# Nanobody mutations against a carboxymuconolactone decarboxylase family protein

The target was a carboxymuconolactone decarboxylase family protein from Micrococcaceae, possibly a single domain of it.

Target sequence: MSAGDHFYLDKADPGSWRALNGLARKVAAAAEDAGLSRALVELLNIRVSQLNGCAYCLDLHTGYAVEAGVSAQKLAVLPAWRETELFDDLERAALAIGESVALLPDEETRLAELAVARAELTDEQYSALQWTAVAINAFNRVSVLSRHRVRPRAAAPEGHPPGEPAAEEPAPDAPRTPSTVAGGTA

Starting nanobody (numbered sequentially along the chain): QVQLVESGGGLVQAGGSLRLSCAASGFLSIYSERAWYRQAPGKEREWVAAISTYTGFTRYADSVKGRFTISRDNAKNTVYLQMNSLKPEDTAVYYCNVRDHGANGGSEDYWGQGTQVTVSA

Here is the predicted structure of the unmutated complex.
Amino acid sequence: MSAGDHFYLDKADPGSWRALNGLARKVAAAAEDAGLSRALVELLNIRVSQLNGCAYCLDLHTGYAVEAGVSAQKLAVLPAWRETELFDDLERAALAIGESVALLPDEETRLAELAVARAELTDEQYSALQWTAVAINAFNRVSVLSRHRVRPRAAAPEGHPPGEPAAEEPAPDAPRTPSTVAGGTA
Amino acid sequence: QVQLVESGGGLVQAGGSLRLSCAASGFLSIYSERAWYRQAPGKEREWVAAISTYTGFTRYADSVKGRFTISRDNAKNTVYLQMNSLKPEDTAVYYCNVRDHGANGGSEDYWGQGTQVTVSA
Repeated sequence: MSAGDHFYLDKADPGSWRALNGLARKVAAAAEDAGLSRALVELLNIRVSQLNGCAYCLDLHTGYAVEAGVSAQKLAVLPAWRETELFDDLERAALAIGESVALLPDEETRLAELAVARAELTDEQYSALQWTAVAINAFNRVSVLSRHRVRPRAAAPEGHPPGEPAAEEPAPDAPRTPSTVAGGTA
Repeated sequence: QVQLVESGGGLVQAGGSLRLSCAASGFLSIYSERAWYRQAPGKEREWVAAISTYTGFTRYADSVKGRFTISRDNAKNTVYLQMNSLKPEDTAVYYCNVRDHGANGGSEDYWGQGTQVTVSA
């Protein structure tokens, strides 16, 4: 159930955790099939994670966004995306959907904001972005409630990747584990 | 819960090739990362290559870039390390690793038992 005296919601019910990951796999496939880029999906994931205050999810998805080519500038100004021209119409639609799903504003505001976003999207894209926002909200809550830890990164040694977190209790005797980072284009 | 089984190690002459495999059993989150590390006698274990099972994005240590290729077969829950143009300094025990980033800190990090790669001059 819990590891030590720290309660992990995902460990307490592995079946529910498996089901949530299954949903996420379907959602990721739907987004890909709709022609939505990884970079776009990660902008939405990050924005929702900012709104929900999920540090673990921010660390994870920012890594994926960087690997997908999202600039440091875009990431730095993302919380204020409405105030800048750095985000194109598709990106702005995705961000509006993410915020609407995370915040669930009153019906009039929600319908108006979603109508504007939907105008930029196919039905398949609109559906996939809404489901992406639903899924990341669920992951955010599991991580916040479980207090999932963001591990500090160590400085990279010569010829090695940037700071990697330490490995715990390995068998056999293993080095510190690397942070999660999506690789380059293959 | 997750078990990793490496295979494909052995003895090869310099300039030769080997392909390592790491099959995972058990459940991995959508956000898992698979990696290879190596450890030569008397040296610290070093990272070699990684691939995200989520994005397919690959990364390589400078010492192996251009010679090694990491790949995945999601249907078999297996990752591979194709090692070409092998050099004596590639001699090490190679370990596969999974970091399962969907859940919690620490107990989701899994290691294989290692497979020996020996490159003779």

All structures and binding effects described here were computed, and none was measured.

## R59Q+S107T+D109G

Arg59 in CDR2 grazed target Glu67, Pro178 and Ala182, while Ser107 and Asp109 in CDR3 had no stable partners. The three mutations made predicted binding stronger, and this mutant became the parent. In a shifted pose, Gln59 hydrogen-bonded to the backbone of target Pro162, Thr107 brushed target Tyr56 and Arg151, and Gly109 stayed free. Framework Trp47 also gained contacts with target Gly159 and Pro162. A closer fit to this loop may have helped, though no mutation was isolated.

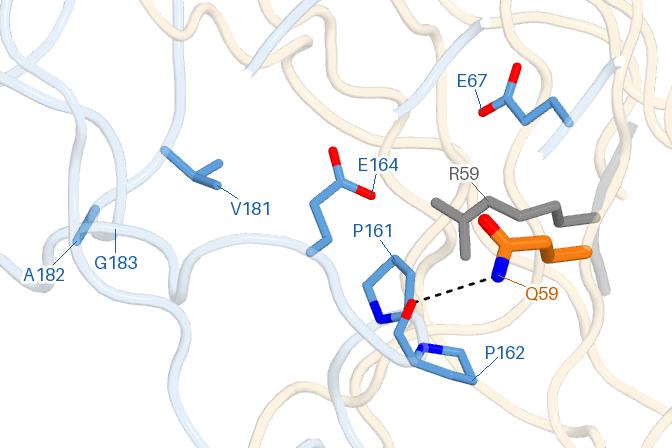
R59Q near target Glu67, Pro162 and Ala182, with the old side chain gray, the new one orange and target residues blue. Each close-up shows one of several predicted models, with close polar atoms joined by dashes; only those that persist from model to model count as bonds in the text.

## Y31V+E33D+G105M

In CDR1, Tyr31 packed against target Leu60, His61, Tyr64 and Phe139, and Glu33 lay near the like charge of target Glu164. Gly105 in CDR3 skimmed target Tyr8, His148 and Arg149. What this set produced was weaker predicted binding, and it was dropped. Val31 reached only target Tyr64, and neither Asp33 nor Met105 found a partner. Valine was probably too small to fill the ring's place, although the other mutations may have contributed.

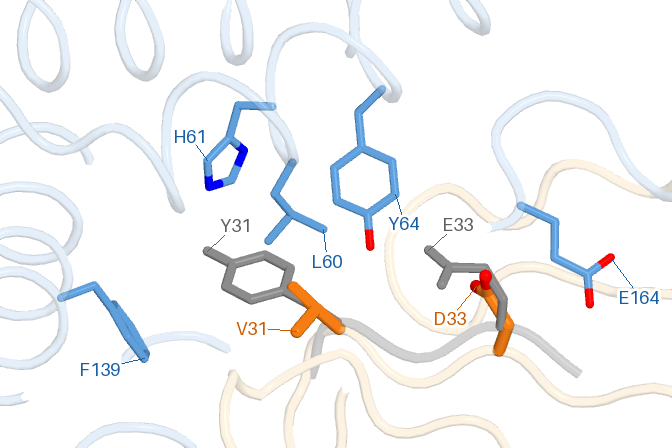
Y31V+E33D with target Leu60, His61, Tyr64, Phe139 and Glu164.

## E33K+A50T+T55S

Glu33 sat near target Glu164. In CDR2, Ala50 grazed target Pro161, and Thr55 packed against target Tyr64 and hydrogen-bonded to Glu67. Together the mutations lowered predicted affinity, so the parent stayed. Lys33 formed a salt bridge with target Glu67, Thr50 remained peripheral, and Ser55 kept the hydrogen bond but lost the packing. Removing threonine's methyl group may have cost more than the new charge pair returned.

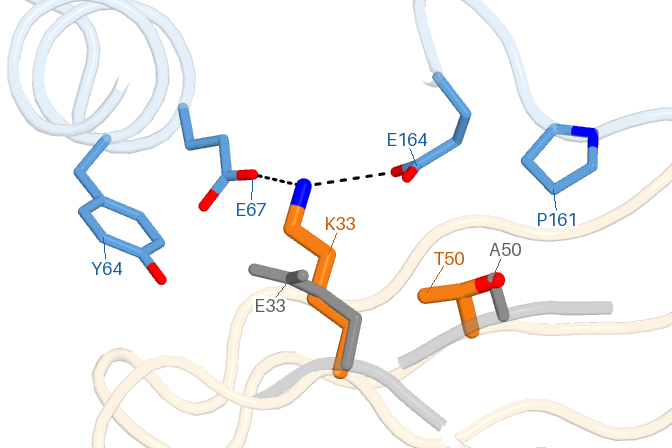
E33K+A50T with target Tyr64, Glu67, Pro161 and Glu164.

## I30E

Ile30 in CDR1 rested against target Ala24 and Arg25, with a backbone hydrogen bond to Asn21. I30E came out far behind the parent in predicted binding and was discarded. No reliable pose emerged, so its contacts were unknown. A carboxylate was plausibly a poor substitute for nonpolar packing on this helix, even beside an arginine.

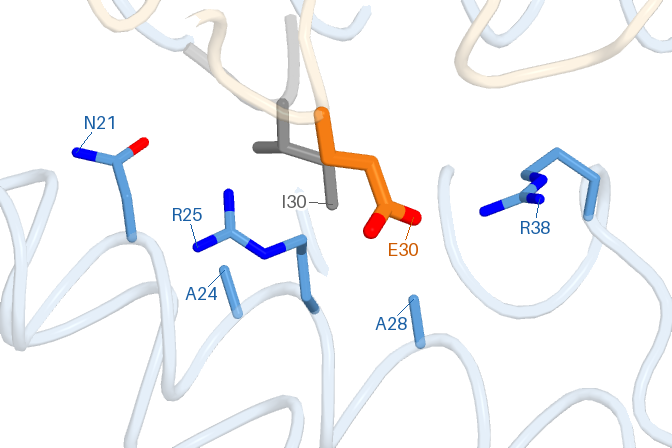
I30E with target Asn21, Ala24 and Arg25.

## E108Y

Glu108 in CDR3 had no lasting contact with the target. Carrying E108Y, the binder was predicted to attach about as firmly as before, and the parent was retained. The ring only brushed target Lys11 and Ala171, apparently too lightly to matter, and binder Gly106 lost its backbone bond to target Tyr56.

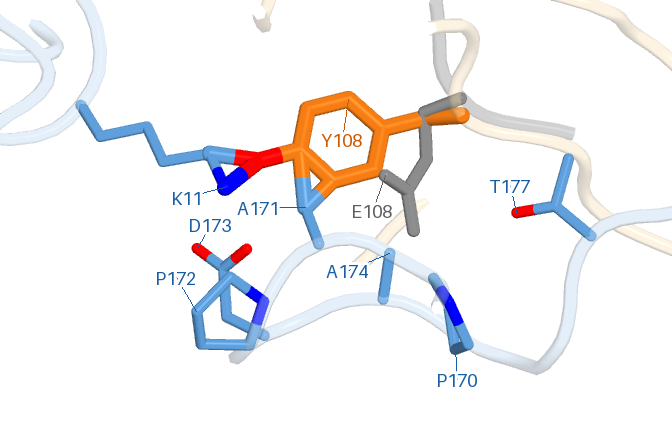
E108Y with target Lys11, Pro170 and Ala171.

## S52N+F57Y+R99E

In CDR2, Ser52 lightly touched target Tyr64 and Glu67, and Phe57 lay against Glu67. Arg99 in CDR3 formed a salt bridge with target Glu164 but was also near Arg151. The mutations made modelled binding weaker and were not kept. Asn52 and Tyr57 reproduced the old contacts, whereas Glu99 had none. The broken salt bridge was a likely cause, along with backbone bonds lost by binder Trp47 and Gly102 as the pose moved.

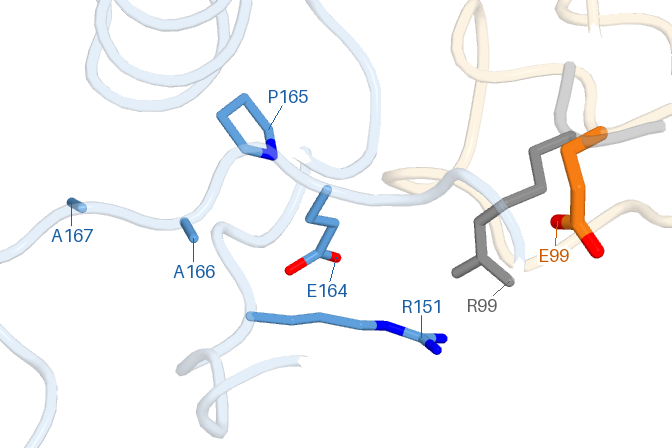
R99E with target Arg151 and Glu164.

## S29T+N104E+E108Y

Ser29 in CDR1 made a backbone hydrogen bond to target Arg25. In CDR3, Asn104 packed against target Tyr8 and Lys11, and Glu108 was unengaged. What this combination produced was tighter predicted binding, and it became the parent.

Thr29 kept its bond and added packing on target Trp17. Glu104 kept its packing and added a salt bridge to target Lys11 and a backbone bond to Asp10. Tyr108 now lay along target Glu169, Pro170 and Ala171. Elsewhere, binder Tyr31 and Tyr54 gained hydrogen bonds to target His61 and Asn45, respectively. Since E108Y alone had been neutral, any benefit from it presumably depended on the accompanying mutations.

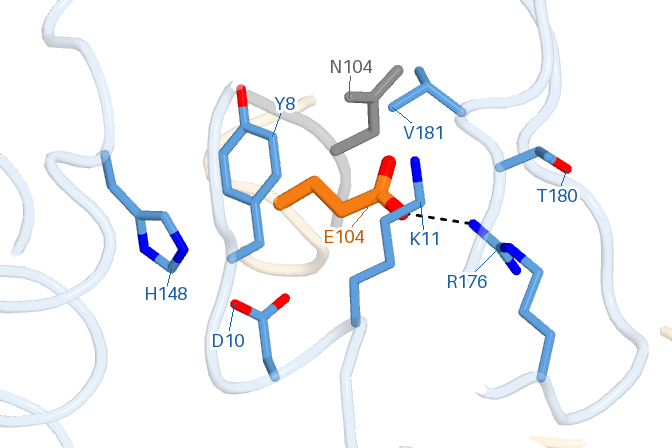
N104E with target Tyr8, Asp10 and Lys11.

## S32N

Ser32 in CDR1 made only glancing contact with target Tyr64. S32N raised predicted affinity and was carried into the parent. Asn32 lightly touched target Arg25 as well as Tyr64, a change too small to explain the gain clearly.

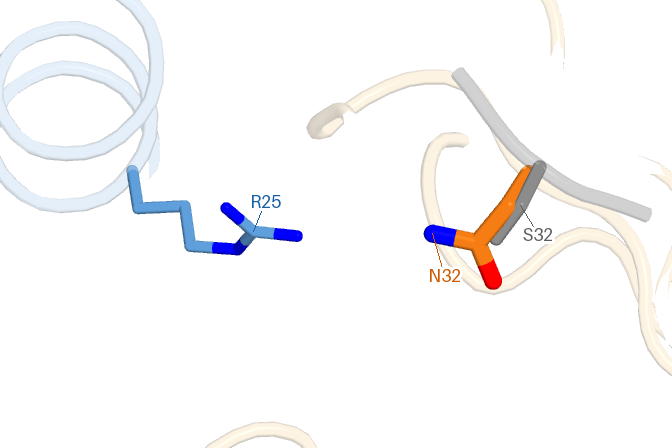
S32N beside target Arg25.

## G105R

Gly105 in CDR3 skimmed target Tyr56, His148 and Arg149. G105R came out behind the parent in predicted binding and was set aside. Arg105 merely grazed target Arg151, and binder Tyr108 lost its packing on target Glu169. Methionine here had also found no partner, suggesting that a long side chain offered little and may have disturbed the loop.

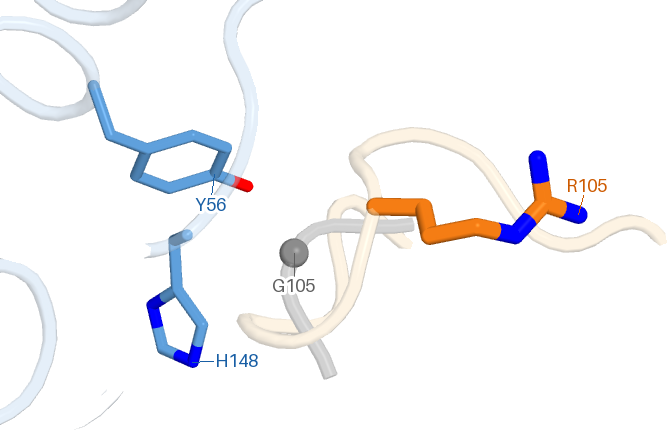
G105R with target Tyr56 and His148.

## S52E+G102D+Y110L

Ser52 sat at the edge of target Tyr64 and Glu67. In CDR3, Gly102 made a backbone hydrogen bond to target Tyr56, and Tyr110 packed against target Ala174. Carrying these mutations, the binder was predicted to attach far less firmly, and the parent stood. The pose was different, with Glu52 near the like charge of target Glu67 and neither Asp102 nor Leu110 engaged. Repulsion and the two lost contacts could each have contributed.

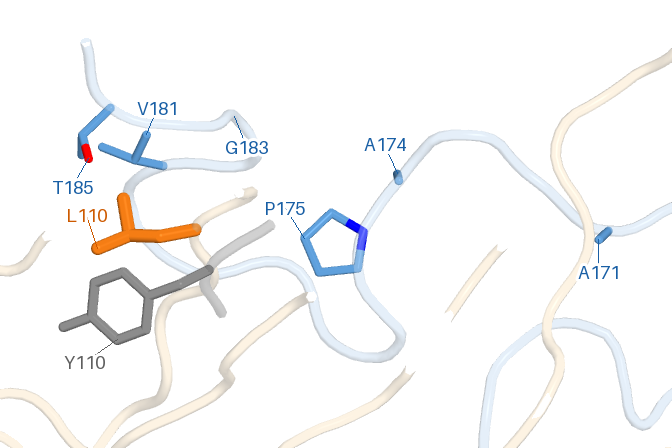
Y110L with target Ala171, Ala174 and Pro175.

## E33R+F57Y+G102K

In this parent, Glu33 hydrogen-bonded to target Tyr64, Phe57 rested on target Glu67, and Gly102 bonded to target Tyr56. The mutations made predicted binding weaker and were dropped. Arg33 packed on target Tyr64 and paired with Glu67, Tyr57 kept the old packing, and Lys102 was unengaged. Binder Thr29 and Ile30 lost their backbone bonds to the target, so the salt bridge may have come at the expense of CDR1's seating.

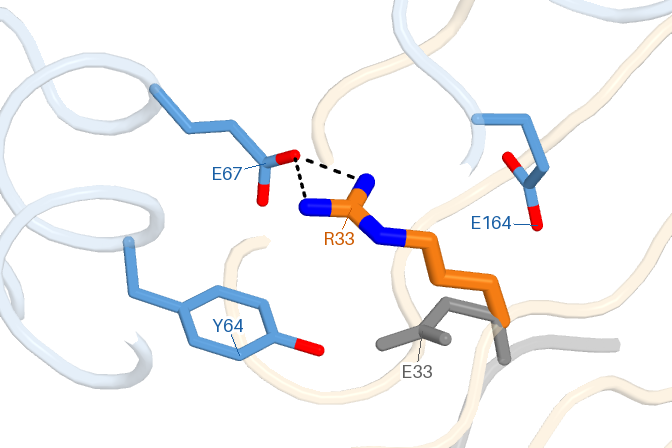
E33R with target Tyr64, Glu67 and Glu164.

## Y108R

Tyr108 lay along target Glu169, Pro170 and Ala171. What Y108R produced was weaker computed binding, so tyrosine stayed. Despite the acidic loop nearby, Arg108 made no stable contact, and binder Glu104 lost its salt bridge to target Lys11. The ring's flat surface seemed more useful here than a complementary charge.

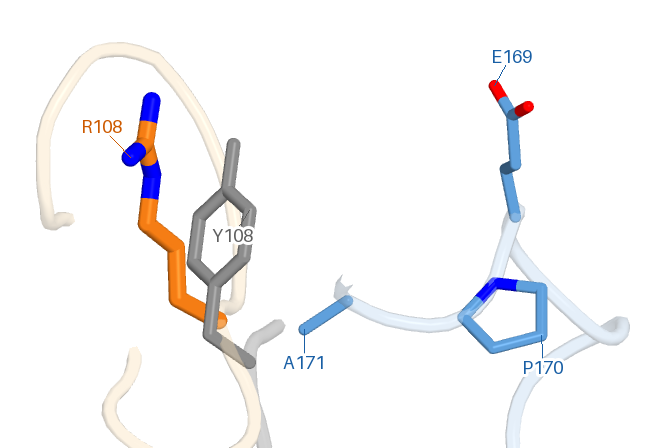
Y108R with target Glu169, Pro170 and Ala171.

## Y108E

This mutation put the original glutamate back in place of Tyr108, which packed on target residues 169 to 171. It lowered predicted affinity and was not adopted. Like arginine, Glu108 found no partner. The reversion showed that tyrosine contributed in this parent, probably through packing it had not achieved in the earlier single mutant.

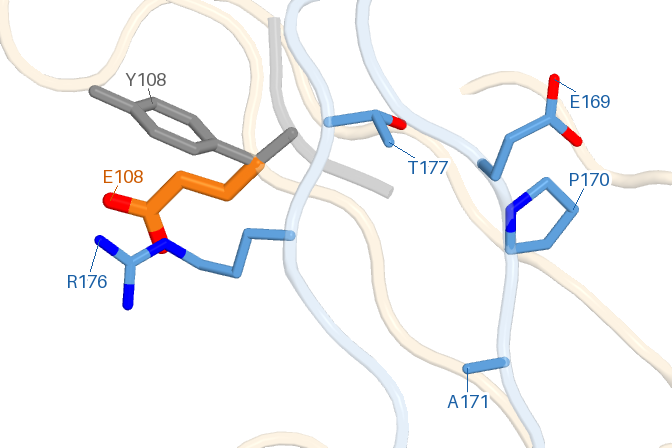
Y108E with target Glu169, Pro170 and Ala171.

## Y31F

Tyr31 packed among target Leu60, His61, Tyr64 and Phe139 and hydrogen-bonded to His61. Y31F came out about level with the parent in predicted binding, and tyrosine was retained. Phe31 kept the packing without the hydrogen bond. Together with the valine mutant, this suggested that the ring mattered more than the hydroxyl.

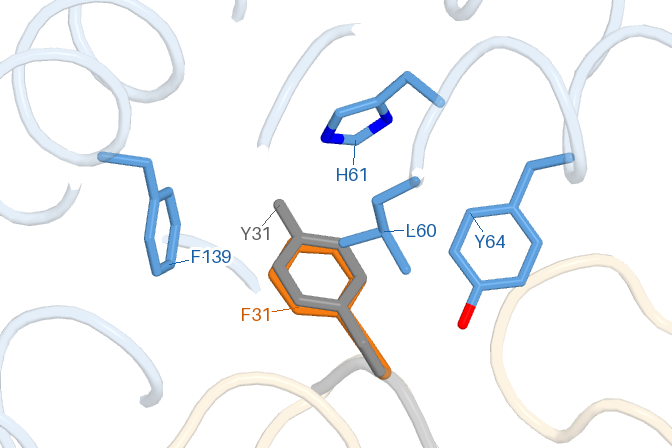
Y31F with target Leu60, His61, Tyr64 and Phe139.

## S52K+F57H+Y110I

Ser52 grazed target Tyr64 and Glu67, Phe57 packed on target Glu67, and Tyr110 on target Ala174. With all three replaced, the binder was expected to attach far less firmly, so the parent was unchanged. Lys52 packed against both of its target neighbors and formed a salt bridge with Glu67. His57 kept its packing, but Ile110 had none. Binder residues 29 to 31 lost hydrogen bonds to the target, and these losses together probably outweighed the new charge pair.

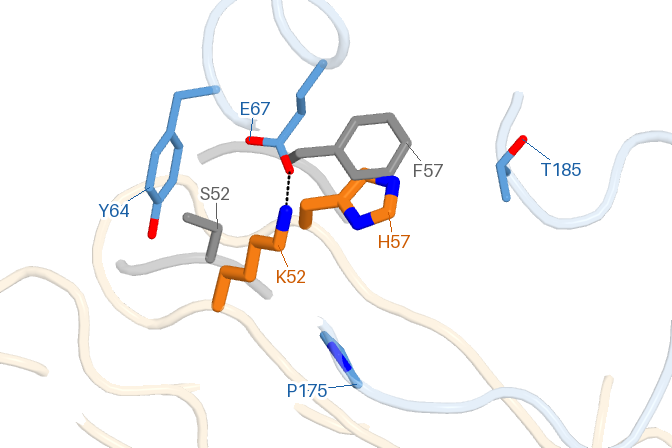
S52K+F57H with target Tyr64 and Glu67.

## L28M+Y54Q+G102A

Leu28 in CDR1 and Gly102 made backbone bonds to target Arg25 and Tyr56, respectively. Tyr54 in CDR2 hydrogen-bonded to target Arg38, Glu42 and Asn45 and packed against Arg38, Glu42, His61 and Tyr64. The mutations made predicted binding much weaker and were discarded. Met28 preserved its bond, but Ala102 did not. Gln54 held only a backbone bond to target Arg38 and packing on Tyr64. Dismantling the tyrosine's network was a likely, though not isolated, cause.

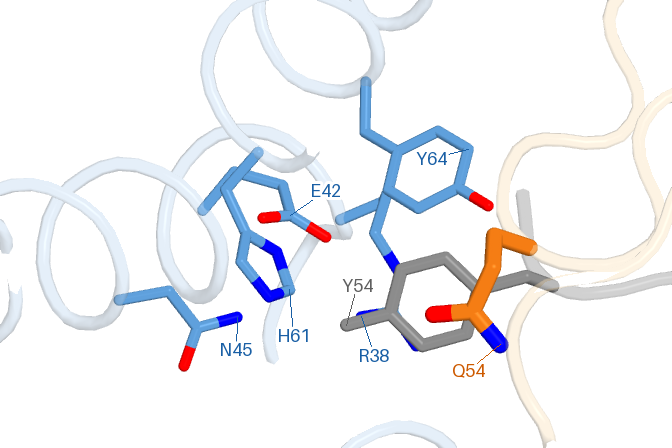
Y54Q with target Arg38, Glu42, Asn45, His61 and Tyr64.

## L28E+G109A+Y110V

Leu28 bonded through the backbone to target Arg25, Gly109 skimmed target Thr177, and Tyr110 rested on target Ala174. What this set produced was far weaker modelled binding, and it was not kept. Glu28 retained the backbone bond without gaining a salt bridge, Ala109 brushed target Glu169, and Val110 was unengaged. Losing the ring at 110 may have mattered, but the contacts did not fully explain so large a drop.

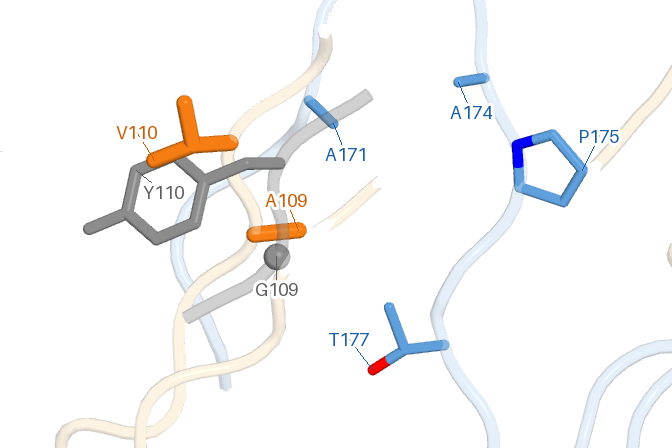
G109A+Y110V with target Ala171, Ala174, Pro175 and Thr177.

## Y54Q+Y108F+Y110T

Tyr54 held its network around target Arg38, Glu42 and Asn45, while Tyr108 and Tyr110 covered target residues 169 to 171 and Ala174. Replacing the three tyrosines sharply lowered predicted affinity, and the parent stayed. Gln54 packed on target Arg38 and Tyr64 without hydrogen bonds, Phe108 reached only target Ala171, and Thr110 had no stable contact. Each site lost interactions, so the cost may have been shared.

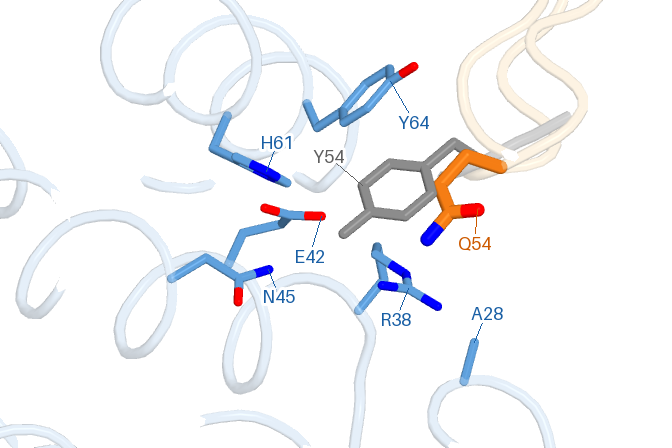
Y54Q with target Arg38, Glu42, Asn45 and Tyr64.

## Resulting design

The best design was the parent established by S32N, carrying S29T+S32N+R59Q+N104E+S107T+E108Y+D109G. Its predicted binding was far better than the starting nanobody's, and its interface was modelled with confidence.

Final sequence: QVQLVESGGGLVQAGGSLRLSCAASGFLTIYNERAWYRQAPGKEREWVAAISTYTGFTQYADSVKGRFTISRDNAKNTVYLQMNSLKPEDTAVYYCNVRDHGAEGGTYGYWGQGTQVTVSA

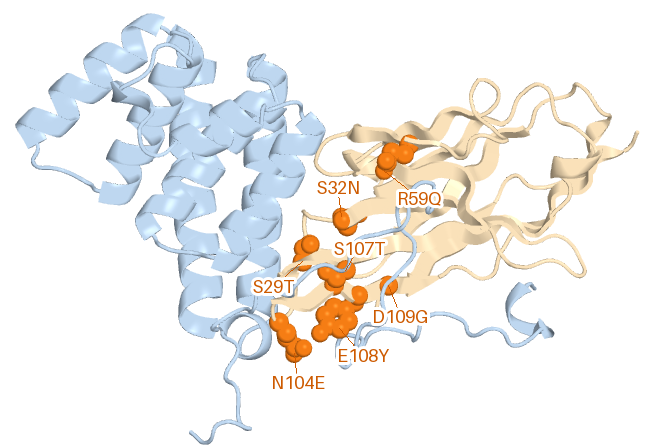
The final complex, with the target pale blue, the binder pale orange and side chains that differ from the start as orange spheres.

## What the predictions favored

In CDR1, the predictions favored backbone bonds from binder residues 28 to 30 to target Asn21 and Arg25, nonpolar isoleucine at 30, and asparagine over serine at 32. Position 31 suited an aromatic ring, with or without a hydroxyl, against target Leu60, His61, Tyr64 and Phe139. In CDR2, they favored Tyr54, which combined packing with hydrogen bonds to target Arg38, Glu42 and Asn45, and Thr55 beside target Tyr64 and Glu67.

In CDR3, they favored glycine at 102 and 105, glutamate at 104 opposite target Lys11, and tyrosines at 108 and 110 along the target loop from Glu169 to Ala174. Evidence for positions 54, 55, 102, 104 and 110 came only from combined mutations.

The substitutions to avoid were glutamate at 30, arginine at 105, either charge at 108, and nonaromatic replacements for the interface tyrosines. Salt bridges to target Glu67 from binder position 33 or 52 formed readily, but every mutant that gained one was predicted to bind more weakly than its parent.